The surface this antibody Fv covers is made up of a proline-rich loop and two helical stretches of a zinc ABC transporter substrate-binding protein from Candidatus Rokubacteria bacterium. All structures and binding outcomes described here are computed predictions, and none has been measured.

Target sequence: MMAPFKGKRVIVDHNMWPYFLTRFGLRQANSIEERPGIPPTPGHLTKLIAMMKEEHITVILSAPWSDQKLAERVAQEAGAKVVPVASAVGAAKGTDTYLDMVDYNVKALAQALR

Starting Fv: VH: EVQLVESGGGLVQPGGSLRLSCAASGFTLSDSAIHWVRQAPGKGLEWVGWIIAFLGLDDYADSVKGRFTISADTSKNTAYLQMNSLRAEDTAVYYCAREQKDLDYWGQGTLVTVSS VL: DIQMTQSPSSLSASVGDRVTITCRASQDIDDDLAWYQQKPGKAPKLLIYSSFIRYSGVPSRFSGSGSGTDFTLTISSLQPEDFATYYCQQDYKSRATFGQGTKVEIK

This is the structural model for those sequences.
């Protein structure tokens, strides 16, 4: 439950993670989908990937229920990993309580950020 | 210097096919999106489609979807527009353009004429 | 798709005139709008992006404004080299669309 991730910069798939980021001390550098329900523009994606490479941002947080196809393509090009994390209780299998959700997310982040 | 050069335009019969090239220099296709935009004689600009070669993503205007395909050869730093089942209304000057801050660099255009 | 409607379709003006061109989007597009200038026989050139930001090298007599659905390009003092056709284009959705164009002619 420690903040071994404090100050680490990440990309998010959607702008809906502020509590999660604060809880783990993570800093959002950018997002893939800037506006809810609106696919990103080509120009945004090219700028995002360039920034990830230059600033060595290696993690994209993604909801486990979302289609991760675009996030995986961005990660592959940027030399990063898509980390599926639960954003709410019950959002993924094995996250039925608050403590289960936290344990799920810590394991996912620890594997990606080591 | 960023430069885009289209080629491959010409006269083609309805129902025919044609492939346009967009040779890029001064940047790599691995860094940018490429758009195709066309302009019928005396008419306005019409977006055709785009490709992000390094992500394997593309999209098309409804008027050309299923008939046109955008591709890229990153080893040649060149994008292509394959046009199939051509119709008279496809007659236009075809531009390729780079997207960084909107469409900031355009080629000179290549004319495609679809006529019997 | 988002439809972009420009007005007027053409106008006649003299050197020194203030020229205003409008563009209306079929839905709210925030400030994700670009303006292009095109001279006969030439490719378009980017003038304005993000509704109000001039592209590098664009003279200060060109300005853009607006957000939501209504946008304006203004040329504060028309110069001989400004007689051209102007297009707006939305950059809100990945499937870009252009307005029909506004031709600015010498009176």
């Amino acid at each position: 439950m420690m903040a071994p991730f404090k100050g680490k910069r990440v990309i998010v798939d959607h702008n809906m993670w502020p509590y999660f980021l604060t809880r783990f001390g993570l800093r959002q550098a950018n997002s893939i989908e800037e506006r809810p329900g609106i696919p990103p523009t080509p120009g945004h994606l090219t700028k995002l990937i360039a920034m990830m490479k230059e600033e060595h941002i290696t993690v994209i947080l993604s909801a486990p229920w979302s289609d991760q196809k675009l996030a995986e393509r961005v990660a592959q090009e940027a030399g990063a990993k898509v980390v599926p994390v639960a954003s709410a209780v019950g959002a993924a299998k094995g996250t039925d309580t608050y403590l289960d959700m936290v344990d799920y997310n810590v394991k996912a982040l620890a594997q990606a950020l080591r | 210097e960023v430069q885009l050069v289209e080629s491959g335009g010409g006269l083609v019969q309805p129902g025919g096919s044609l492939r346009l090239s967009c040779a890029a220099s001064g940047f790599t296709l691995s860094d940018s999106a490429i758009h195709w935009v066309r302009q019928a004689p005396g008419k306005g600009l019409e977006w055709v489609g785009w490709i992000i070669a390094f992500l394997g993503l593309d999209d098309y205007a409804d008027s050309v979807k299923g008939r046109f395909t955008i591709s890229a050869d990153t080893s040649k730093n060149t994008a292509y527009l394959q046009m199939n089942s051509l119709r008279a209304e496809d007659t236009a000057v075809y531009y390729c353009a780079r997207e960084q801050k909107d469409l900031d660099y355009w080629g000179q255009g290549t004319l495609v004429t679809v006529s019997s | 798709d988002i439809q972009m409607t420009q007005s007027p379709s053409s106008l006649s003006a003299s050197v020194g005139d203030r020229v205003t061109i409008t563009c209306r989007a079929s839905q709210d597009i925030d400030d994700d709008l670009a303006w292009y200038q095109q001279k006969p026989g030439k490719a378009p050139k980017l003038l304005i992006y993000s509704s109000f930001i001039r592209y590098s090298g664009v003279p200060s007599r060109f300005s853009g404004s607006g957000s939501g659905t209504d946008f304006t390009l203004t040329i504060s003092s028309l110069q001989p080299e400004d007689f051209a056709t102007y297009y707006c284009q939305q950059d809100y959705k990945s499937r870009a669309t252009f307005g029909q164009g506004t031709k600015v002619e010498i009176k």

On the target, the loop contributes R35 and I38 to T41. One helical stretch supplies P42, G43, L45, T46 and I49, and the other L70, R73, V74 and E77. Binder residues are marked VH or VL and are numbered sequentially along each chain, without an antibody numbering scheme. Each design is made from the current lead and compared with it, beginning with the starting Fv.

Design 1 makes the replacement VL Y92F in CDR-L3 and is predicted to be roughly neutral. The aromatic ring stays and only its hydroxyl goes. Neither this design nor the starting Fv is placed reliably on the target, so there are no contacts to compare. The starting Fv remains the current lead.

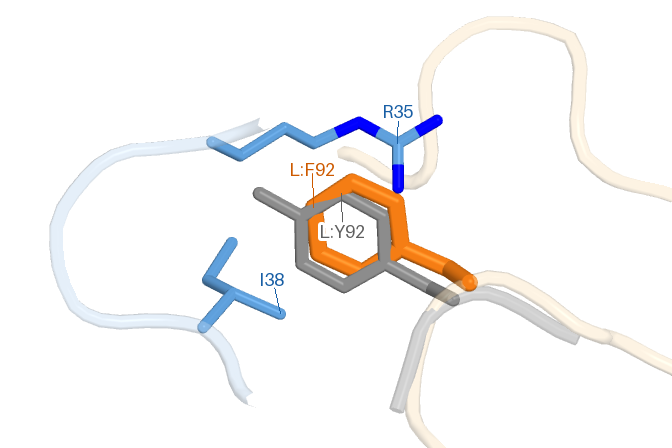
VL Y92F with target R35 and I38, showing the old side chain in gray, the new one in orange and target residues in blue. Only one of the repeated predictions is pictured each time, with dashes for its possible hydrogen bonds; only those that persist from model to model count as bonds in the text.

With VH I52K in CDR-H2, design 2 scores below the current lead. A branched hydrophobic side chain gives way to a long, positively charged one. The position may prefer a nonpolar residue, although the binding mode is uncertain both before and after.

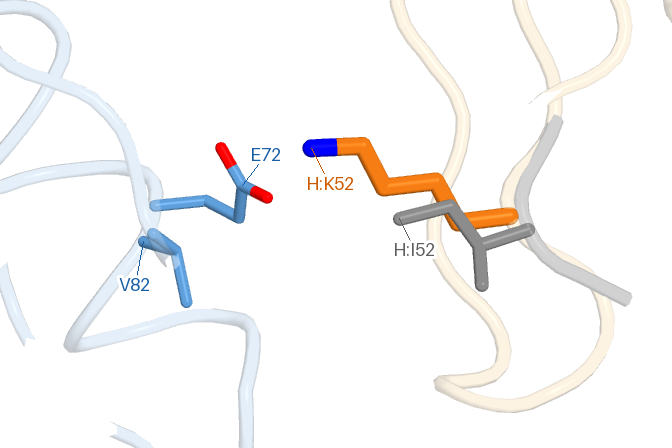
VH I52K with target E72 and V82, the old binder superimposed on the new pose.

Design 3 carries VL S94F in CDR-L3, and predicted affinity falls. Phenylalanine needs much more room than serine and lacks its hydroxyl. Without a dependable pose, neither difference can be tied to a target residue.

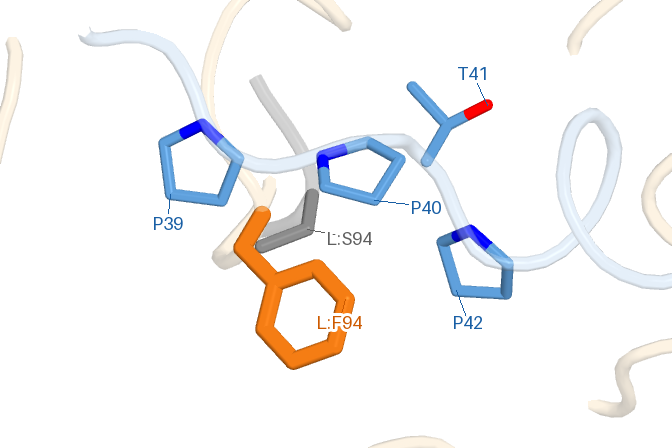
VL S94F with target P39, P40, T41 and P42.

Design 4 combines VH S32T, VH L55P and VH E99W, one in each heavy-chain CDR, and predicted binding is weaker. Threonine adds a methyl group, proline restricts the backbone, and tryptophan puts a large ring in place of an acid. The Fv still has no settled position, and any of the three could be responsible.

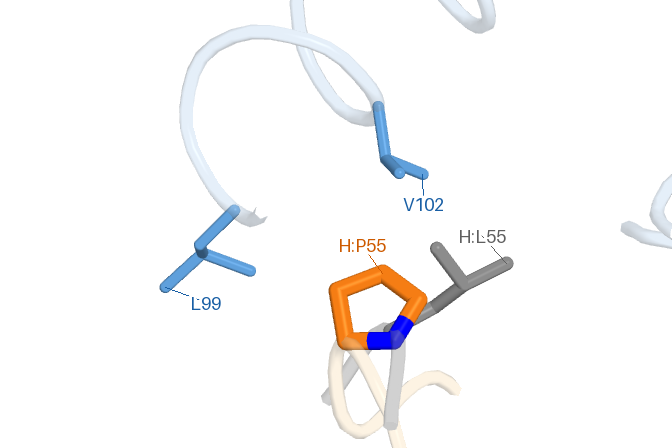
VH L55P with target L99 and V102, the old binder superimposed on the new pose.

In design 5, VH A33T in CDR-H1, VH G56D in CDR-H2 and VL D32Q in CDR-L1 are together predicted to be deleterious. Two very small residues grow, while a negative charge appears on VH and another disappears from VL. No trustworthy contacts are available to separate these effects.

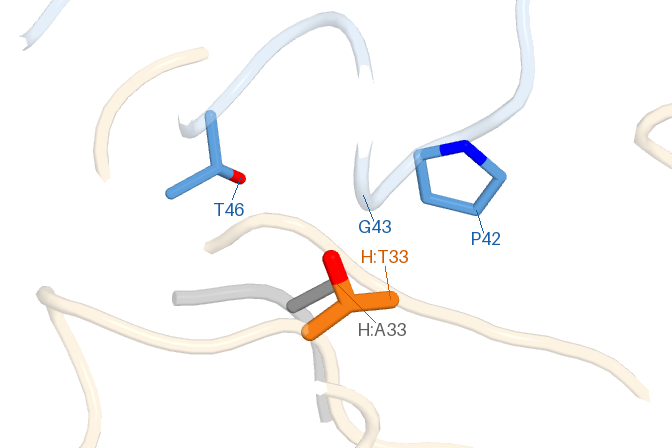
VH A33T with target P42, G43 and T46.

Design 6 makes VH L55F in CDR-H2, and predicted affinity decreases. The side chain stays hydrophobic but becomes larger and flatter. This hints that shape matters here, though the complex is too uncertain to show how.

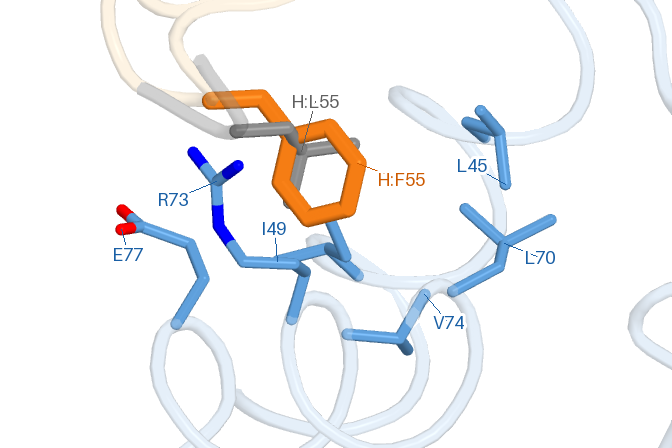
VH L55F with target L45, I49, L70, R73, V74 and E77.

VH L57W, two residues further along the same loop, gives design 7, which scores below the current lead. Tryptophan offers more nonpolar surface than leucine but is harder to accommodate. The docking remains unresolved, so the cause is unknown.

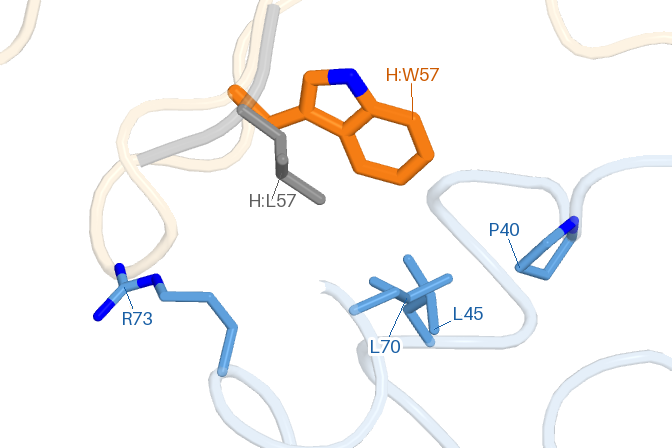
VH L57W with target P40, L45, L70 and R73.

Design 8 joins VH D31T in CDR-H1 to VH I52K and VH L55T in CDR-H2, and predicted affinity falls. The first loop loses a charge and the second loses two hydrophobic side chains, again with no reliable pose. Since VH I52K is unfavorable alone, the result says little about either threonine.

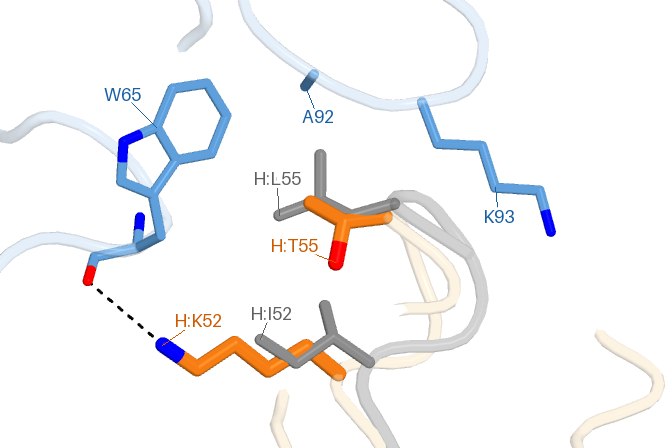
VH L55T and VH I52K with target W65, A92 and K93, the old binder superimposed on the new pose.

Design 9 returns to CDR-L3 with VL Y92Q, and predicted binding is weaker. Glutamine can form hydrogen bonds but has no ring. Contacts cannot be assigned, but the neutral result for phenylalanine suggests that the ring is the useful part of this tyrosine.

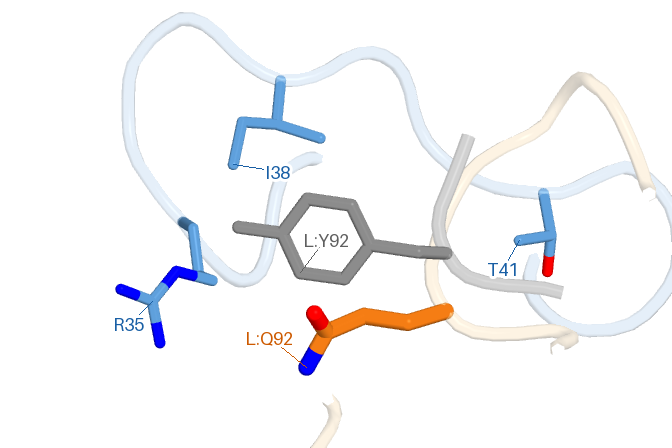
VL Y92Q with target R35, I38 and T41.

At the neighboring position, VL D91L in design 10 is predicted to be deleterious. An acid becomes a hydrophobic residue with similar branching, so removing the charge is not enough to help in this background. The placement of the Fv is too doubtful to explain more.

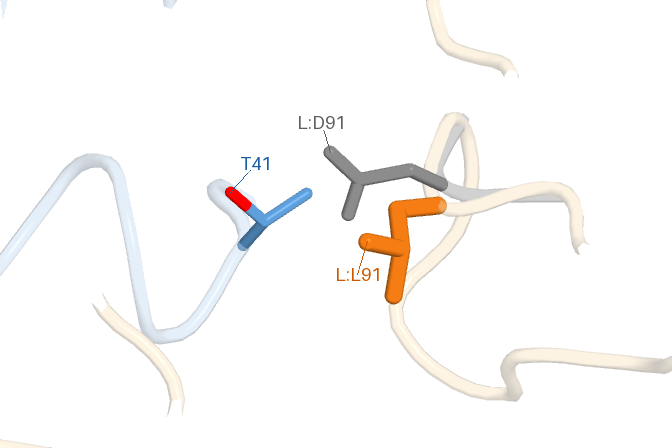
VL D91L with target T41.

Design 11 carries VL Y92N, and predicted affinity decreases. Like glutamine, asparagine substitutes a polar amide for the aromatic ring, which fits the same reading, still without a defined interface. None of the replacements so far is carried forward.

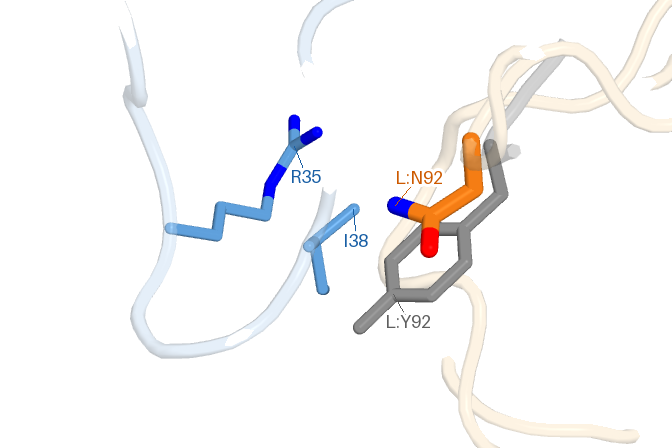
VL Y92N with target R35 and I38.

Design 12 makes VH E99D in CDR-H3, and predicted affinity rises. The charge is unchanged and the side chain is one methylene shorter. Where the starting Fv has no dependable pose, this one settles on the target, with VH D99 hydrogen bonded to the backbone of target G43.

Glycine leaves its backbone accessible, and amides near the start of a helix often have no partner within the helix. A short acid plausibly suits such a spot, where the longer glutamate may not fit as well. Design 12 becomes the current lead.

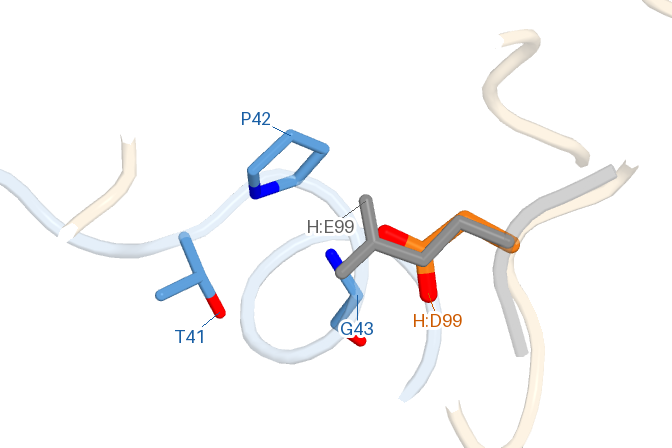
VH E99D with target T41, P42 and G43.

Design 13 combines VH L55Y, VL D30W and VL Y92Q, and predicted binding is much weaker. In the current lead, VH L55 in CDR-H2 rests against target L45, I49 and R73, and its backbone forms a hydrogen bond to that arginine. VL D30 in CDR-L1 makes a salt bridge with target R35, while VL Y92 lies against target R35 and I38.

After the replacements, the Fv can no longer be placed reliably. They put a bulkier residue at the helices and remove both an acid and a ring from around target R35. Each is a plausible cause, and this design cannot apportion the loss.

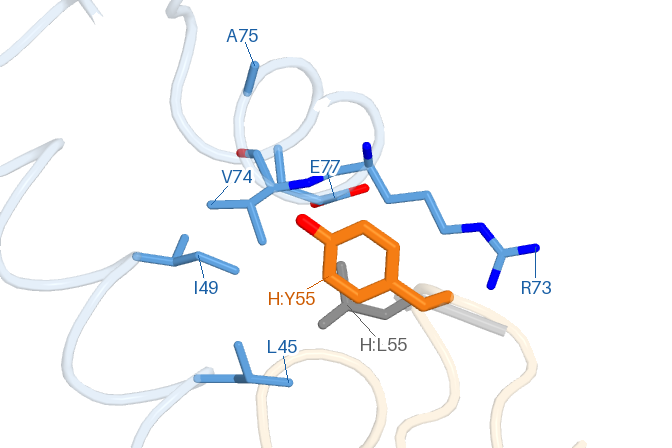
VH L55Y with target L45, I49, R73, V74, A75 and E77, the variant superimposed on the earlier design's pose.

Design 14 repeats VL Y92N, now alongside VH D99, and scores far below the current lead. The tyrosine's packing against target R35 and I38 gives way to an uncertain binding mode. This single replacement isolates the position: a broad ring probably covers the arginine and isoleucine side chains in a way that a small amide cannot.

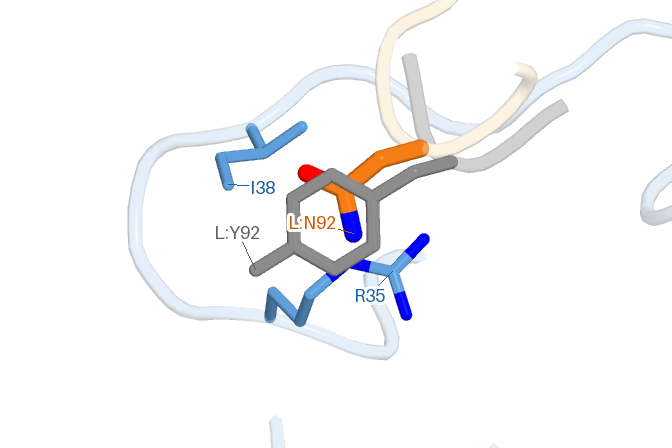
VL Y92N shown with target R35 and I38.

Design 15 introduces VL D91Y in CDR-L3, and predicted affinity increases. Both aspartate and tyrosine only graze target T41, so direct contacts do not explain the gain. Leucine also removes the charge and is unfavorable, albeit in the starting background, so the tyrosine may do something more specific, such as supporting the binder's own loops. This design becomes the current lead.

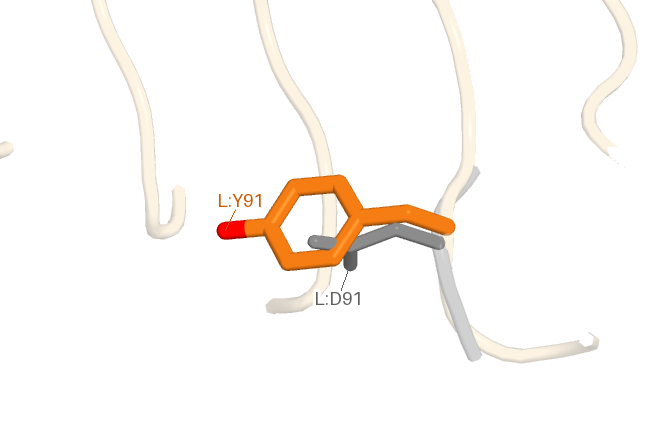
VL D91Y, with no target residue near enough to be drawn.

With VH D99F in CDR-H3, design 16 shows a sharp fall in predicted affinity. The aspartate's hydrogen bond to the backbone of target G43 is lost, and so is a well-defined pose. The phenylalanine side chain cannot make that bond and is probably too bulky for a site so close to the target backbone. The current lead keeps VH D99.

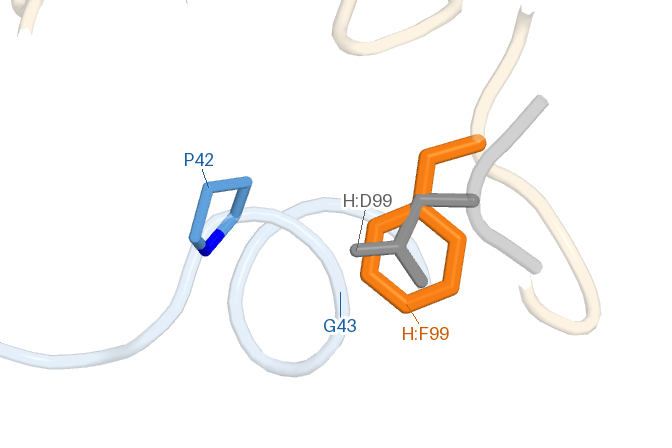
VH D99F with target P42 and G43.

Design 17 makes VL K93T in CDR-L3 and is predicted to be beneficial. Lysine and threonine alike make only marginal contact with target I38 and T41, which leaves the gain unexplained. Removing a positive charge from a loop that approaches target R35 may help, as may a less flexible side chain. VL T93 joins VH D99 and VL Y91 in the current lead.

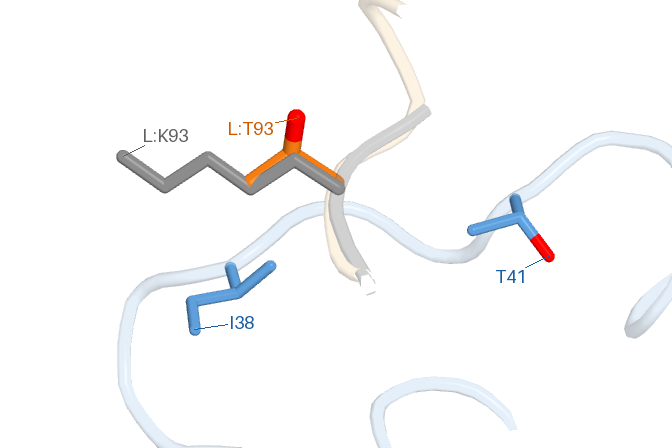
VL K93T with target I38 and T41.

Design 18 combines VH F54I and VH L55I in CDR-H2 with VH D99N in CDR-H3, and predicted binding is stronger. VH F54 lies against target T46 and E77, whereas VH I54 meets target I49 and E77. VH I55 trades the leucine's contact with target L45 for one with E77, while keeping target I49, R73 and its own backbone hydrogen bond to R73. Two unchanged residues also gain packing, VH A33 against target P42 and VH I52 against target T46.

In design 17, VH D99 already only brushes target P42, G43 and T46, and the similarly sized but uncharged asparagine does the same. The two isoleucines may let the heavy chain seat more closely on the helices, but no single replacement can be credited. All three are kept.

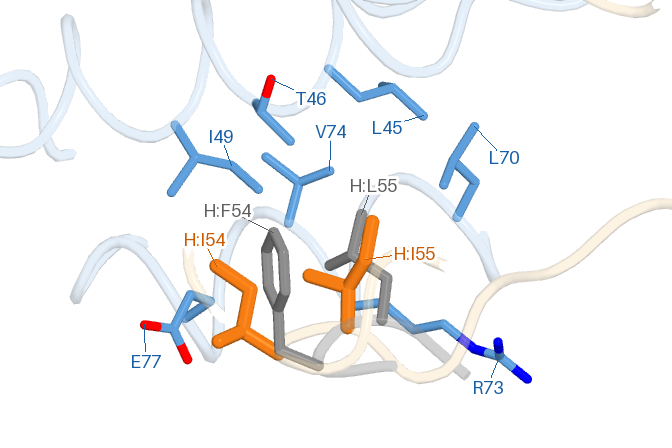
VH L55I and VH F54I with target L45, T46, I49, L70, R73, V74 and E77.

Design 18 is the best overall and scores far above the starting Fv, with an interface predicted at moderate confidence. It differs from the start by VH F54I, VH L55I, VH E99N, VL D91Y and VL K93T.

Final Fv: VH: EVQLVESGGGLVQPGGSLRLSCAASGFTLSDSAIHWVRQAPGKGLEWVGWIIAIIGLDDYADSVKGRFTISADTSKNTAYLQMNSLRAEDTAVYYCARNQKDLDYWGQGTLVTVSS VL: DIQMTQSPSSLSASVGDRVTITCRASQDIDDDLAWYQQKPGKAPKLLIYSSFIRYSGVPSRFSGSGSGTDFTLTISSLQPEDFATYYCQQYYTSRATFGQGTKVEIK

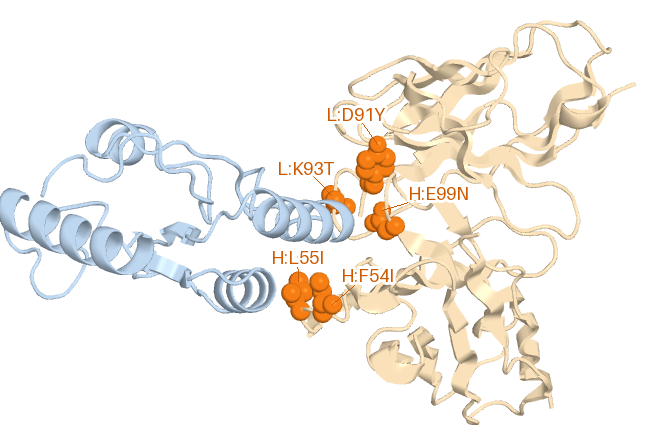
The whole final complex, with the target in pale blue, the binder in pale orange and the side chains that differ from the start as orange spheres.

Against the target's helices, the predictions favor a hydrophobic surface built mainly from CDR-H2. VH A33, W50 and I52 gather around target P42, with VH I52 also reaching target L45 and T46. Branched aliphatic residues at VH 54 and 55 cover target I49 and E77, and the backbone of VH I55 and G56 forms hydrogen bonds to target R73. At VH 99, next to target G43, the preference is for a short polar side chain: aspartate has support as a single replacement, and asparagine only as part of a combination.

Against the target's loop, the favored arrangement centers on R35, with salt bridges from VL D30 and D32. VL Y92 adds a backbone hydrogen bond to that arginine and packs against it and target I38. Tyrosine at VL 91 and threonine at VL 93 are also favored, although they hardly reach the target.

The clearest things to avoid are a bulky ring at VH 99 and a polar amide in place of the ring at VL 92. With less structural support, the predictions also disfavor lysine at VH 52, leucine at VL 91, and large aromatic residues at VH 55, VH 57 and VL 94.